# Interface edits in a nanobody against Naegleria ATP23

The target is the mitochondrial inner membrane protease ATP23 from Naegleria, or possibly one domain of it. The site is a largely helical surface where aromatic side chains lie among basic ones.

Target sequence: MSHHIINKQDDATNKDSECWIESYFRACIENNTEKTTSIQCDEKVKEFYRTLISECGQKISLQIVECDNNARAYYQRRFNHEKQEEERSIIVCKNHVLEEKDLNEVLRHELVHAIDDSPKCSMLNFNLRNLHDRSCSEIRAAYWAECGSLLRPNTDPSKVHFQCVKHTAMQSVKLDHPFDLVQESVKRMMWKCYNSKVRLNTGD

Starting nanobody: QVQLQESGGGLVQPGGSLRLSCAASGTISGLDLMGWYRQAPGKERELVASIDEDGDTMYAESVEGRFTISRDNVKNTLYLQMNSLKPEDTAMYYCRDFLSGSWGQGTQVTVSS

Predicted starting complex, target first:
């Protein structure tokens, strides 16, 4: 039925209203109703979500919360003891995602992680706790997300895009690992993971 | 747009040395993100050495300490100095412009006693 659950952690005064992030999910992801609304959906978000659901067969929960940290969004995998299964979520921090441009960027980023962490995906089955796999996934995410505005149609990626991806991936990986190890890992993994197709096994 | 031409391959005895060259021409942004790859018969092409725009280099573990990548941006030429060659280094060697994805035609290196 549904591949996501939107959990509203709003106070009672917001029970009857839909926040703009929820409207985006409904129009662009759940029902794909862009043609009948004014919301302009990000093409890469739609593509990555379709890849995750259709090619990887992977359920994902999209949740909107207020976050206590500085993150704008994150991907997580947790074991659900009631269902005896792992659940995967993308958490969007509504207090740090203020406009559609931010939402498009963080959704691109976290959807790439979800694809990389999917055991049934025709792509790689990364272990995101492993330093090199984490570096690779951050490189793949930054390519389309934080650095995506540097890409131009029908042209090769620029040196500026390459440096943006390398720097962004290092900043992300260093949150969990010693920086000396991060620098070595990301620099090495750039040569393997930069410009890799999100869909690796069904065609390039 | 980018055209790459390798040279310097040949037959050499174990322990010998060779220097490969890759001349770049056409529409390029310099030799900022370049690599040497090799492909032995029946195997997949593998990265041997790379150099980025800051001059930072990376080497495959099998060649570290024996091979040196370098570039001359005035001549638009990438080099691979290969020392202490082993029979396992026998392969077709290719240079690559990483951002365009362009390959050269390759140059054969054969290490045989």

All structures and binding outcomes here are model predictions, and experiments might show otherwise. Numbering is sequential along each chain, not by an antibody scheme; every residue numbered 156 or higher is the target's.

At the start, binder residues Leu33, Leu47, Phe98 and Leu99 cover the target's aromatic patch of Phe162, Trp191 and Tyr194. Binder Asp32, Asp52 and Asp56 form salt bridges with Lys159, Lys166 and Lys187, respectively. Each step edits the best design so far, the incumbent.

## 1. S29N

S29N, in CDR1, leaves the predicted hold on the target about the same. The backbone hydrogen bond between Ser29 and target Lys159 disappears and Asn29 finds no lasting partner, so that bond seems dispensable. The edit is not kept.

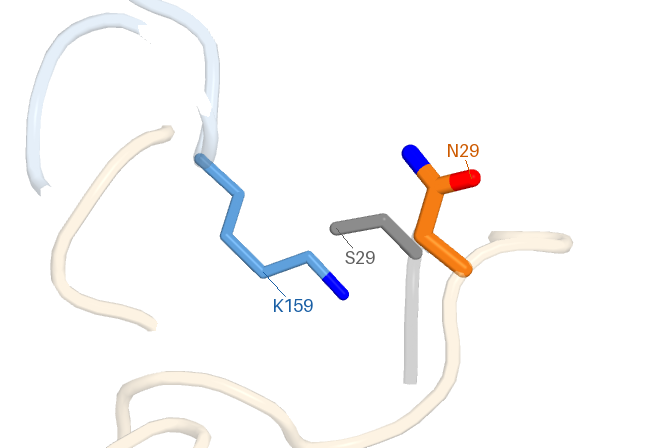
S29N beside Lys159, with the old side chain gray, the new one orange and the target residue blue. In every panel, a dashed line is a polar contact in that particular model; only those that persist from model to model count as bonds in the text.

## 2. E53D and F98P

The variant carrying E53D and F98P is predicted to bind far worse. Glu53 in CDR2 hydrogen-bonds to target Gln163, and Phe98 in CDR3 rests on the aromatic patch; the variant cannot be placed reliably. Aspartate has less reach, while proline removes the aromatic ring and constrains the backbone, so either could be responsible.

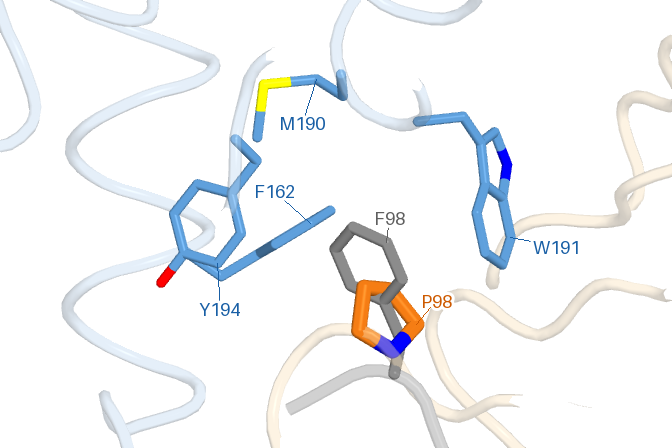
F98P with target Phe162, Met190, Trp191 and Tyr194.

## 3. M34R

With M34R, recognition of the target is expected to deteriorate. Met34 in CDR1 only grazes target Trp191, and the variant has no dependable binding mode. This position usually points into the nanobody core, where a charge could disturb the fold.

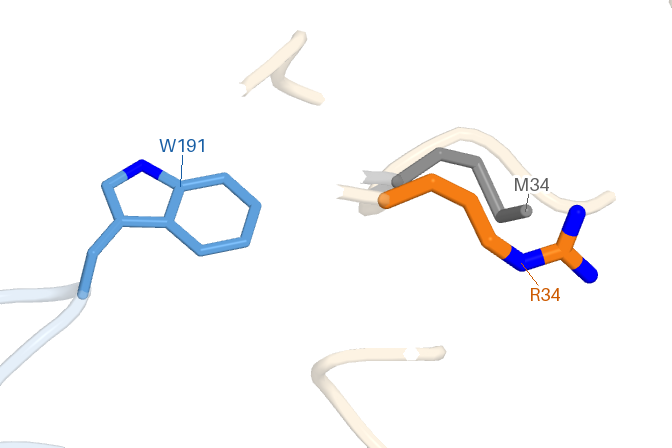
M34R near target Trp191.

## 4. L99Y

Against the incumbent, the L99Y variant is modelled as binding much more weakly. Leu99 in CDR3 fits against target Pro157, Ser158, Lys159, Phe162 and Tyr194. No convincing complex emerges with tyrosine, whose rigid ring may be too large for this niche.

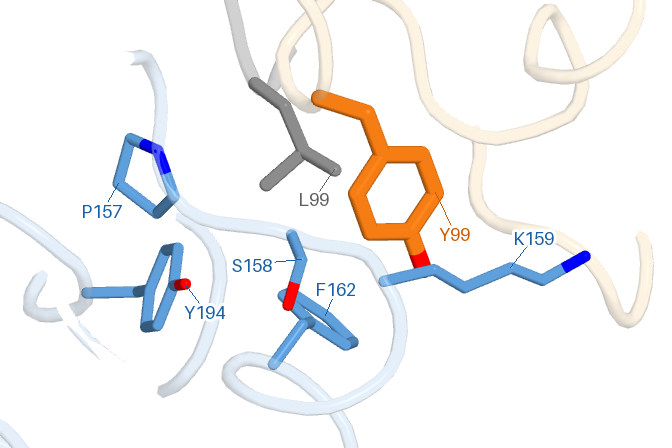
L99Y among target Pro157, Ser158, Lys159, Phe162 and Tyr194.

## 5. F98L

The binding prediction for F98L is a large gain. Leu98 keeps the contacts with target Phe162, Trp191 and Tyr194 and adds a backbone hydrogen bond to Asn195, as does Leu99. Binder Tyr37 and Arg96 gain hydrogen bonds to the backbones of Trp191 and Asn195, respectively, while Ser50 loses its bond to Trp191 and Asp56 its salt bridge with Lys187.

The smaller hydrophobic side chain probably lets CDR3 settle closer while still covering the patch. This variant becomes the incumbent.

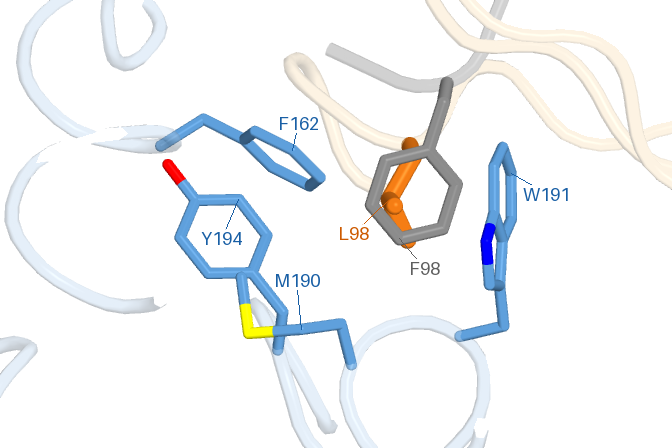
F98L with target Phe162, Met190, Trp191 and Tyr194.

## 6. E53L and S100E

Relative to the incumbent, E53L with S100E makes a far poorer predicted binder. Glu53 by now only brushes target Lys159 and Gln163, while Ser100 in CDR3 lies against Asp156. The variant's placement is uncertain. Glu100 may repel Asp156, and Leu53 removes an acid near a lysine, but the effects cannot be separated.

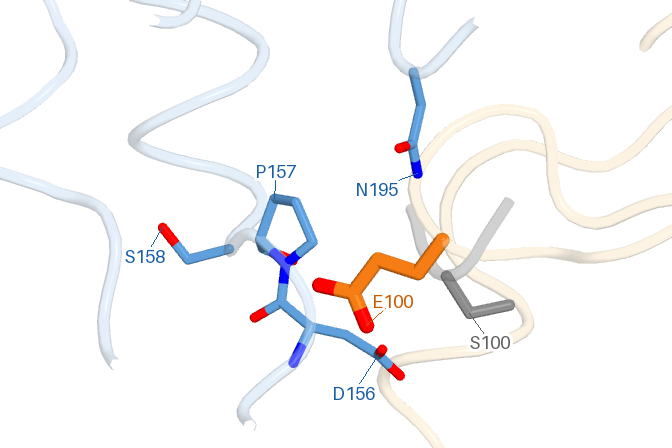
S100E laid onto the earlier design's pose, with target Asp156, Pro157, Ser158 and Asn195.

## 7. E53Y

E53Y greatly loosens the predicted hold on the target. Tyr53 leans on target Phe162 and Gln163, where glutamate makes only marginal contact with Lys159 and Gln163. The added packing does not explain the loss; the negative charge may matter near this basic surface even without a salt bridge.

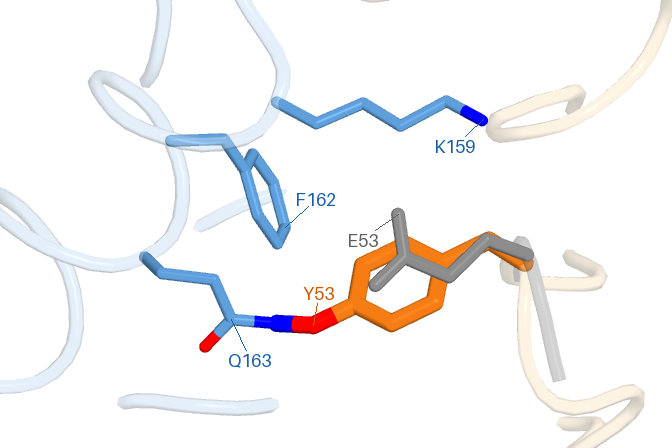
E53Y with target Lys159, Phe162 and Gln163.

## 8. G101E

The G101E variant is computed to bind far worse. Gly101 in CDR3 skims target Asn195, whereas Glu101 just reaches Asp156. Binder Glu53 and Asp56 gain salt bridges with Lys166 and Lys187, but Asp32 loses packing against Lys159, and Leu33 against Trp191. Repulsion from Asp156 or the loss of glycine's flexibility may outweigh the new pairs.

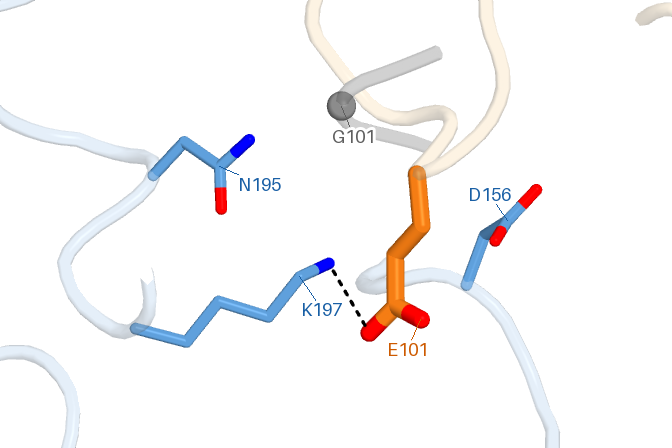
G101E with target Asp156, Asn195 and Lys197.

## 9. S100T

With S100T, predicted recognition deteriorates. Serine and threonine both sit against target Asp156, so the contacts offer no explanation. Threonine's branched side chain may suit the loop's shape less well.

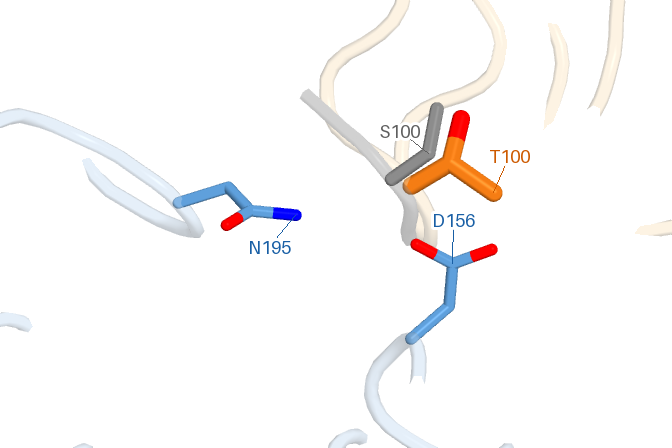
S100T with target Asp156 and Asn195.

## 10. I51V

Against the incumbent, the I51V variant is predicted to bind more tightly. Either side chain at this CDR2 position makes scant contact with target Trp191. Elsewhere, binder Glu53 gains a salt bridge with Lys166, and Asp32 loses packing against Lys159 while keeping their salt bridge. The benefit is probably indirect, with the smaller valine adjusting how CDR2 sits. I51V is carried forward alongside F98L.

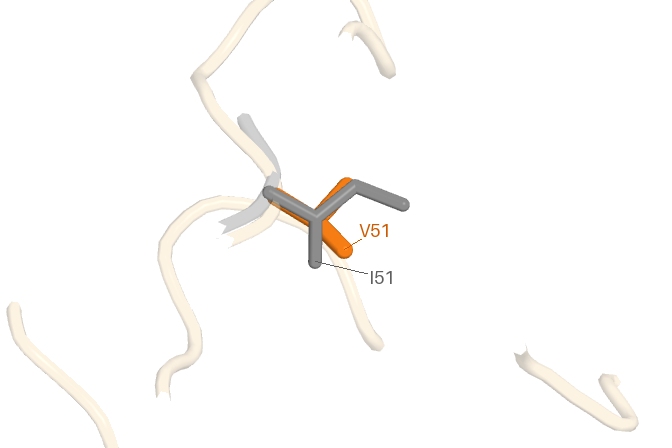
I51V, with no target residue close enough to be drawn.

## 11. L99N

The binding prediction for L99N is a large loss. Leu99 contacts target Ser158, Phe162 and Tyr194 and makes a backbone hydrogen bond to Asn195; the variant has no well-defined pose. Taken with L99Y, this suggests that the niche needs a nonpolar side chain of moderate size.

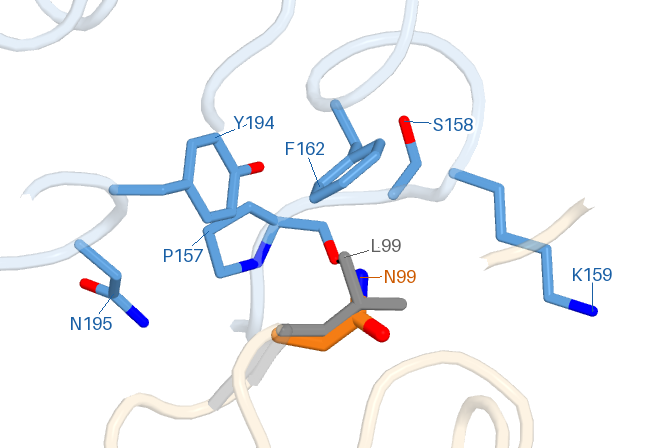
L99N among target Pro157, Ser158, Lys159, Phe162, Tyr194 and Asn195.

## 12. R96S and G101T

Together, R96S and G101T make a much poorer predicted binder than the incumbent. Arg96 in CDR3 now hydrogen-bonds to the backbone of target Trp191, and Gly101 lies at the edge of Asn195. The variant cannot be positioned with confidence. Serine is probably too short for that bond, and threonine may strain the loop, but neither edit is isolated.

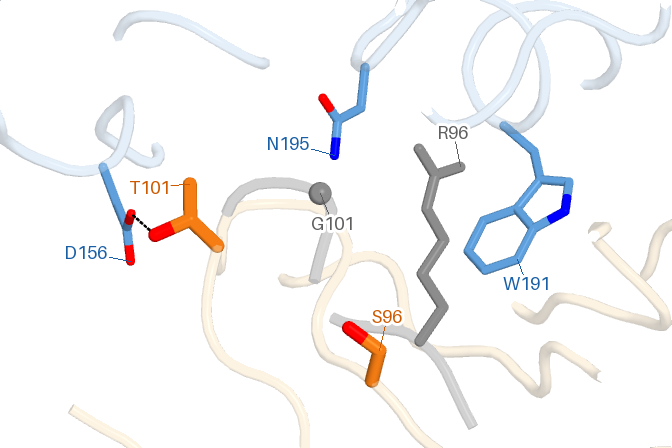
R96S and G101T with target Asp156, Trp191 and Asn195.

## 13. D32A and L98R

D32A with L98R leaves the modelled hold far looser. Asp32 in CDR1 pairs with target Lys159, and Leu98 covers the aromatic patch; no reliable complex results after the edits. Alanine cannot form the salt bridge, and arginine would bring charge into a hydrophobic contact, so both may contribute.

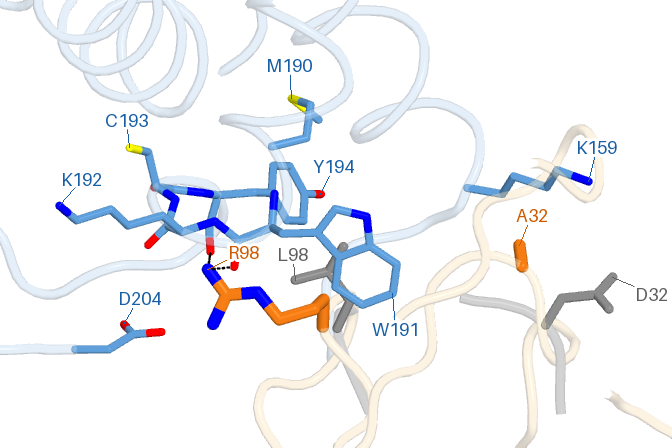
L98R and D32A with target residues including Lys159, Trp191 and Tyr194.

## 14. D32S and E53Q

The variant with D32S and E53Q is predicted to bind far worse. Asp32 forms a salt bridge with target Lys159, while Glu53 forms one with Lys166 and a backbone hydrogen bond to Lys159. The variant's pose is unresolved. Both replacements are polar but neutral, which suggests that charge matters at one or both positions.

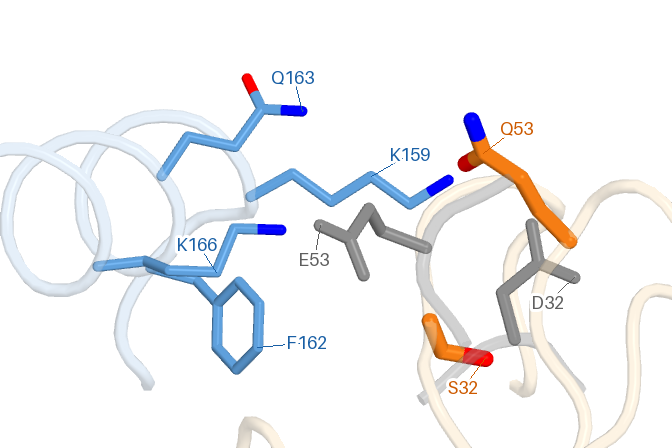
E53Q and D32S laid onto the earlier design's pose, with target Lys159, Phe162, Gln163 and Lys166.

## 15. S100T and G101Y

With S100T and G101Y, recognition is expected to deteriorate sharply. Thr100 stays against target Asp156, and Tyr101 adds packing against Asn195 and Lys197, but binder Leu98 loses its backbone hydrogen bond to Asn195. Since S100T alone costs less on the previous incumbent, tyrosine plausibly adds to the loss by displacing CDR3.

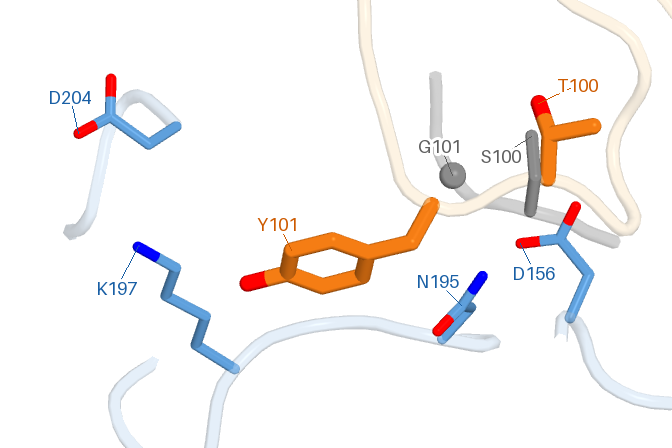
S100T and G101Y with target Asp156, Asn195, Lys197 and Asp204.

## 16. D32K

Against the incumbent, the D32K variant is computed to bind much more weakly. The edit replaces the acidic partner of target Lys159 with another lysine, and no trustworthy pose remains. Attraction probably turns into repulsion.

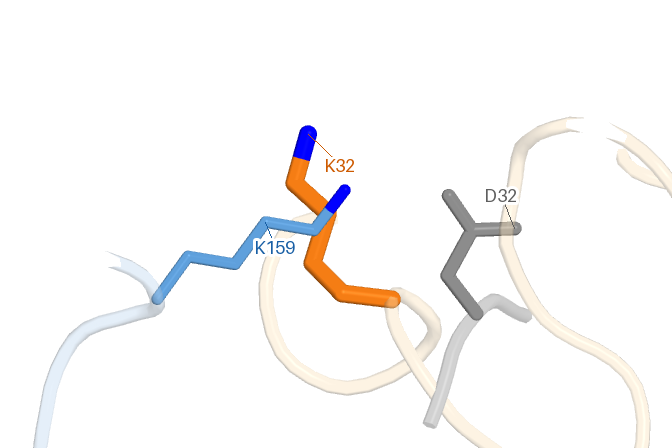
D32K laid onto the earlier design's pose, with target Lys159.

## 17. E53K

The binding prediction for E53K is a large loss. Glu53 engages target Lys159 and Lys166, whereas the variant finds no clear binding mode. A positive charge near both lysines is likely unfavorable, consistent with the loss on removing the acid in E53Y.

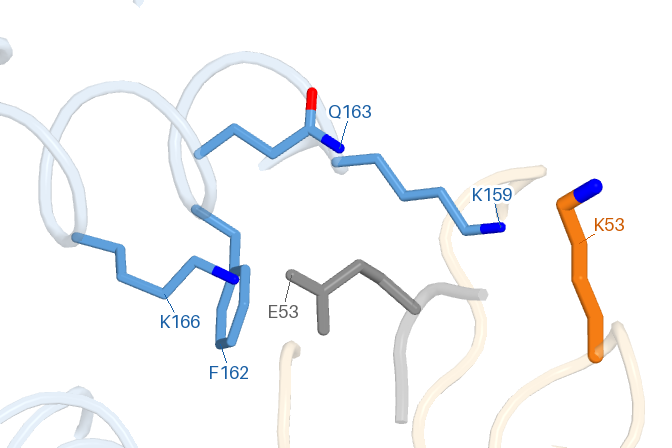
E53K laid onto the earlier design's pose, with target Lys159, Phe162, Gln163 and Lys166.

## 18. S50G and R96V

Relative to the incumbent, S50G with R96V makes a better predicted binder. Gly50 in CDR2 gives up most of serine's contact with target Trp191, and Val96 trades arginine's hydrogen bond to the Trp191 backbone for packing against Val198. Binder Tyr37 gains packing against Val198, Glu53 against Lys159, and Met58 against Arg188. Binder Glu44 loses a salt bridge with Lys192, and Leu98 its packing against Tyr194.

A hydrophobic cluster around Val198 may outweigh these losses, although neither edit can be credited alone. Both are kept.

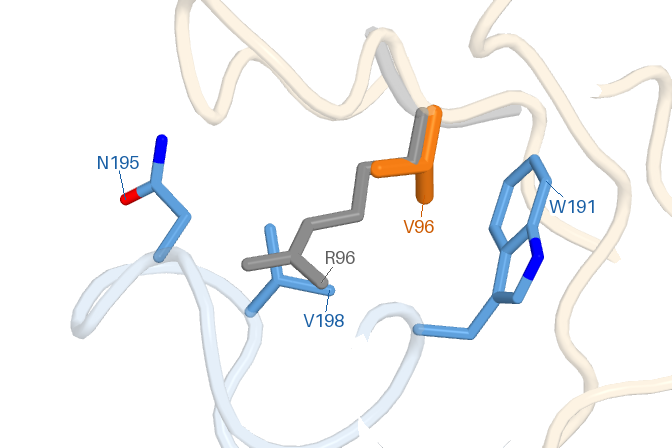
R96V with target Trp191, Asn195 and Val198.

## The resulting design and what the target favors

The best design overall carries S50G, I51V, R96V and F98L. It is predicted to bind far better than the starting nanobody, with a confidently modelled interface.

Final sequence: QVQLQESGGGLVQPGGSLRLSCAASGTISGLDLMGWYRQAPGKERELVAGVDEDGDTMYAESVEGRFTISRDNVKNTLYLQMNSLKPEDTAMYYCVDLLSGSWGQGTQVTVSS

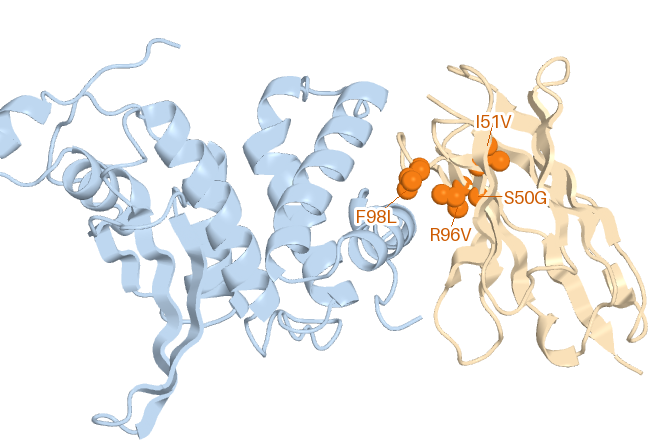
The final complex, with the target pale blue, the binder pale orange and the side chains that differ from the start as orange spheres.

The predictions favor a hydrophobic center with a compact CDR3. Binder Leu98 and Leu99, supported by Leu33, Tyr37, Leu47 and Met58, cover the target's aromatic patch, and both CDR3 leucines make backbone hydrogen bonds to Asn195. Binder Val96, Tyr37 and Trp103 extend the packing to Val198. Around this center, the predictions favor acids facing the target's lysines: Asp32 for Lys159 and Glu53 for Lys166. They also favor keeping Ser100 and Gly101, valine at 51, and Gly50 in combination with Val96.

On the same evidence, the choices to avoid are aromatic rings at binder positions 98 and 99, a polar side chain at 99, charge reversal at 32, loss of the acid at 53, arginine at 34, and larger or acidic residues at 100 and 101, near target Asp156.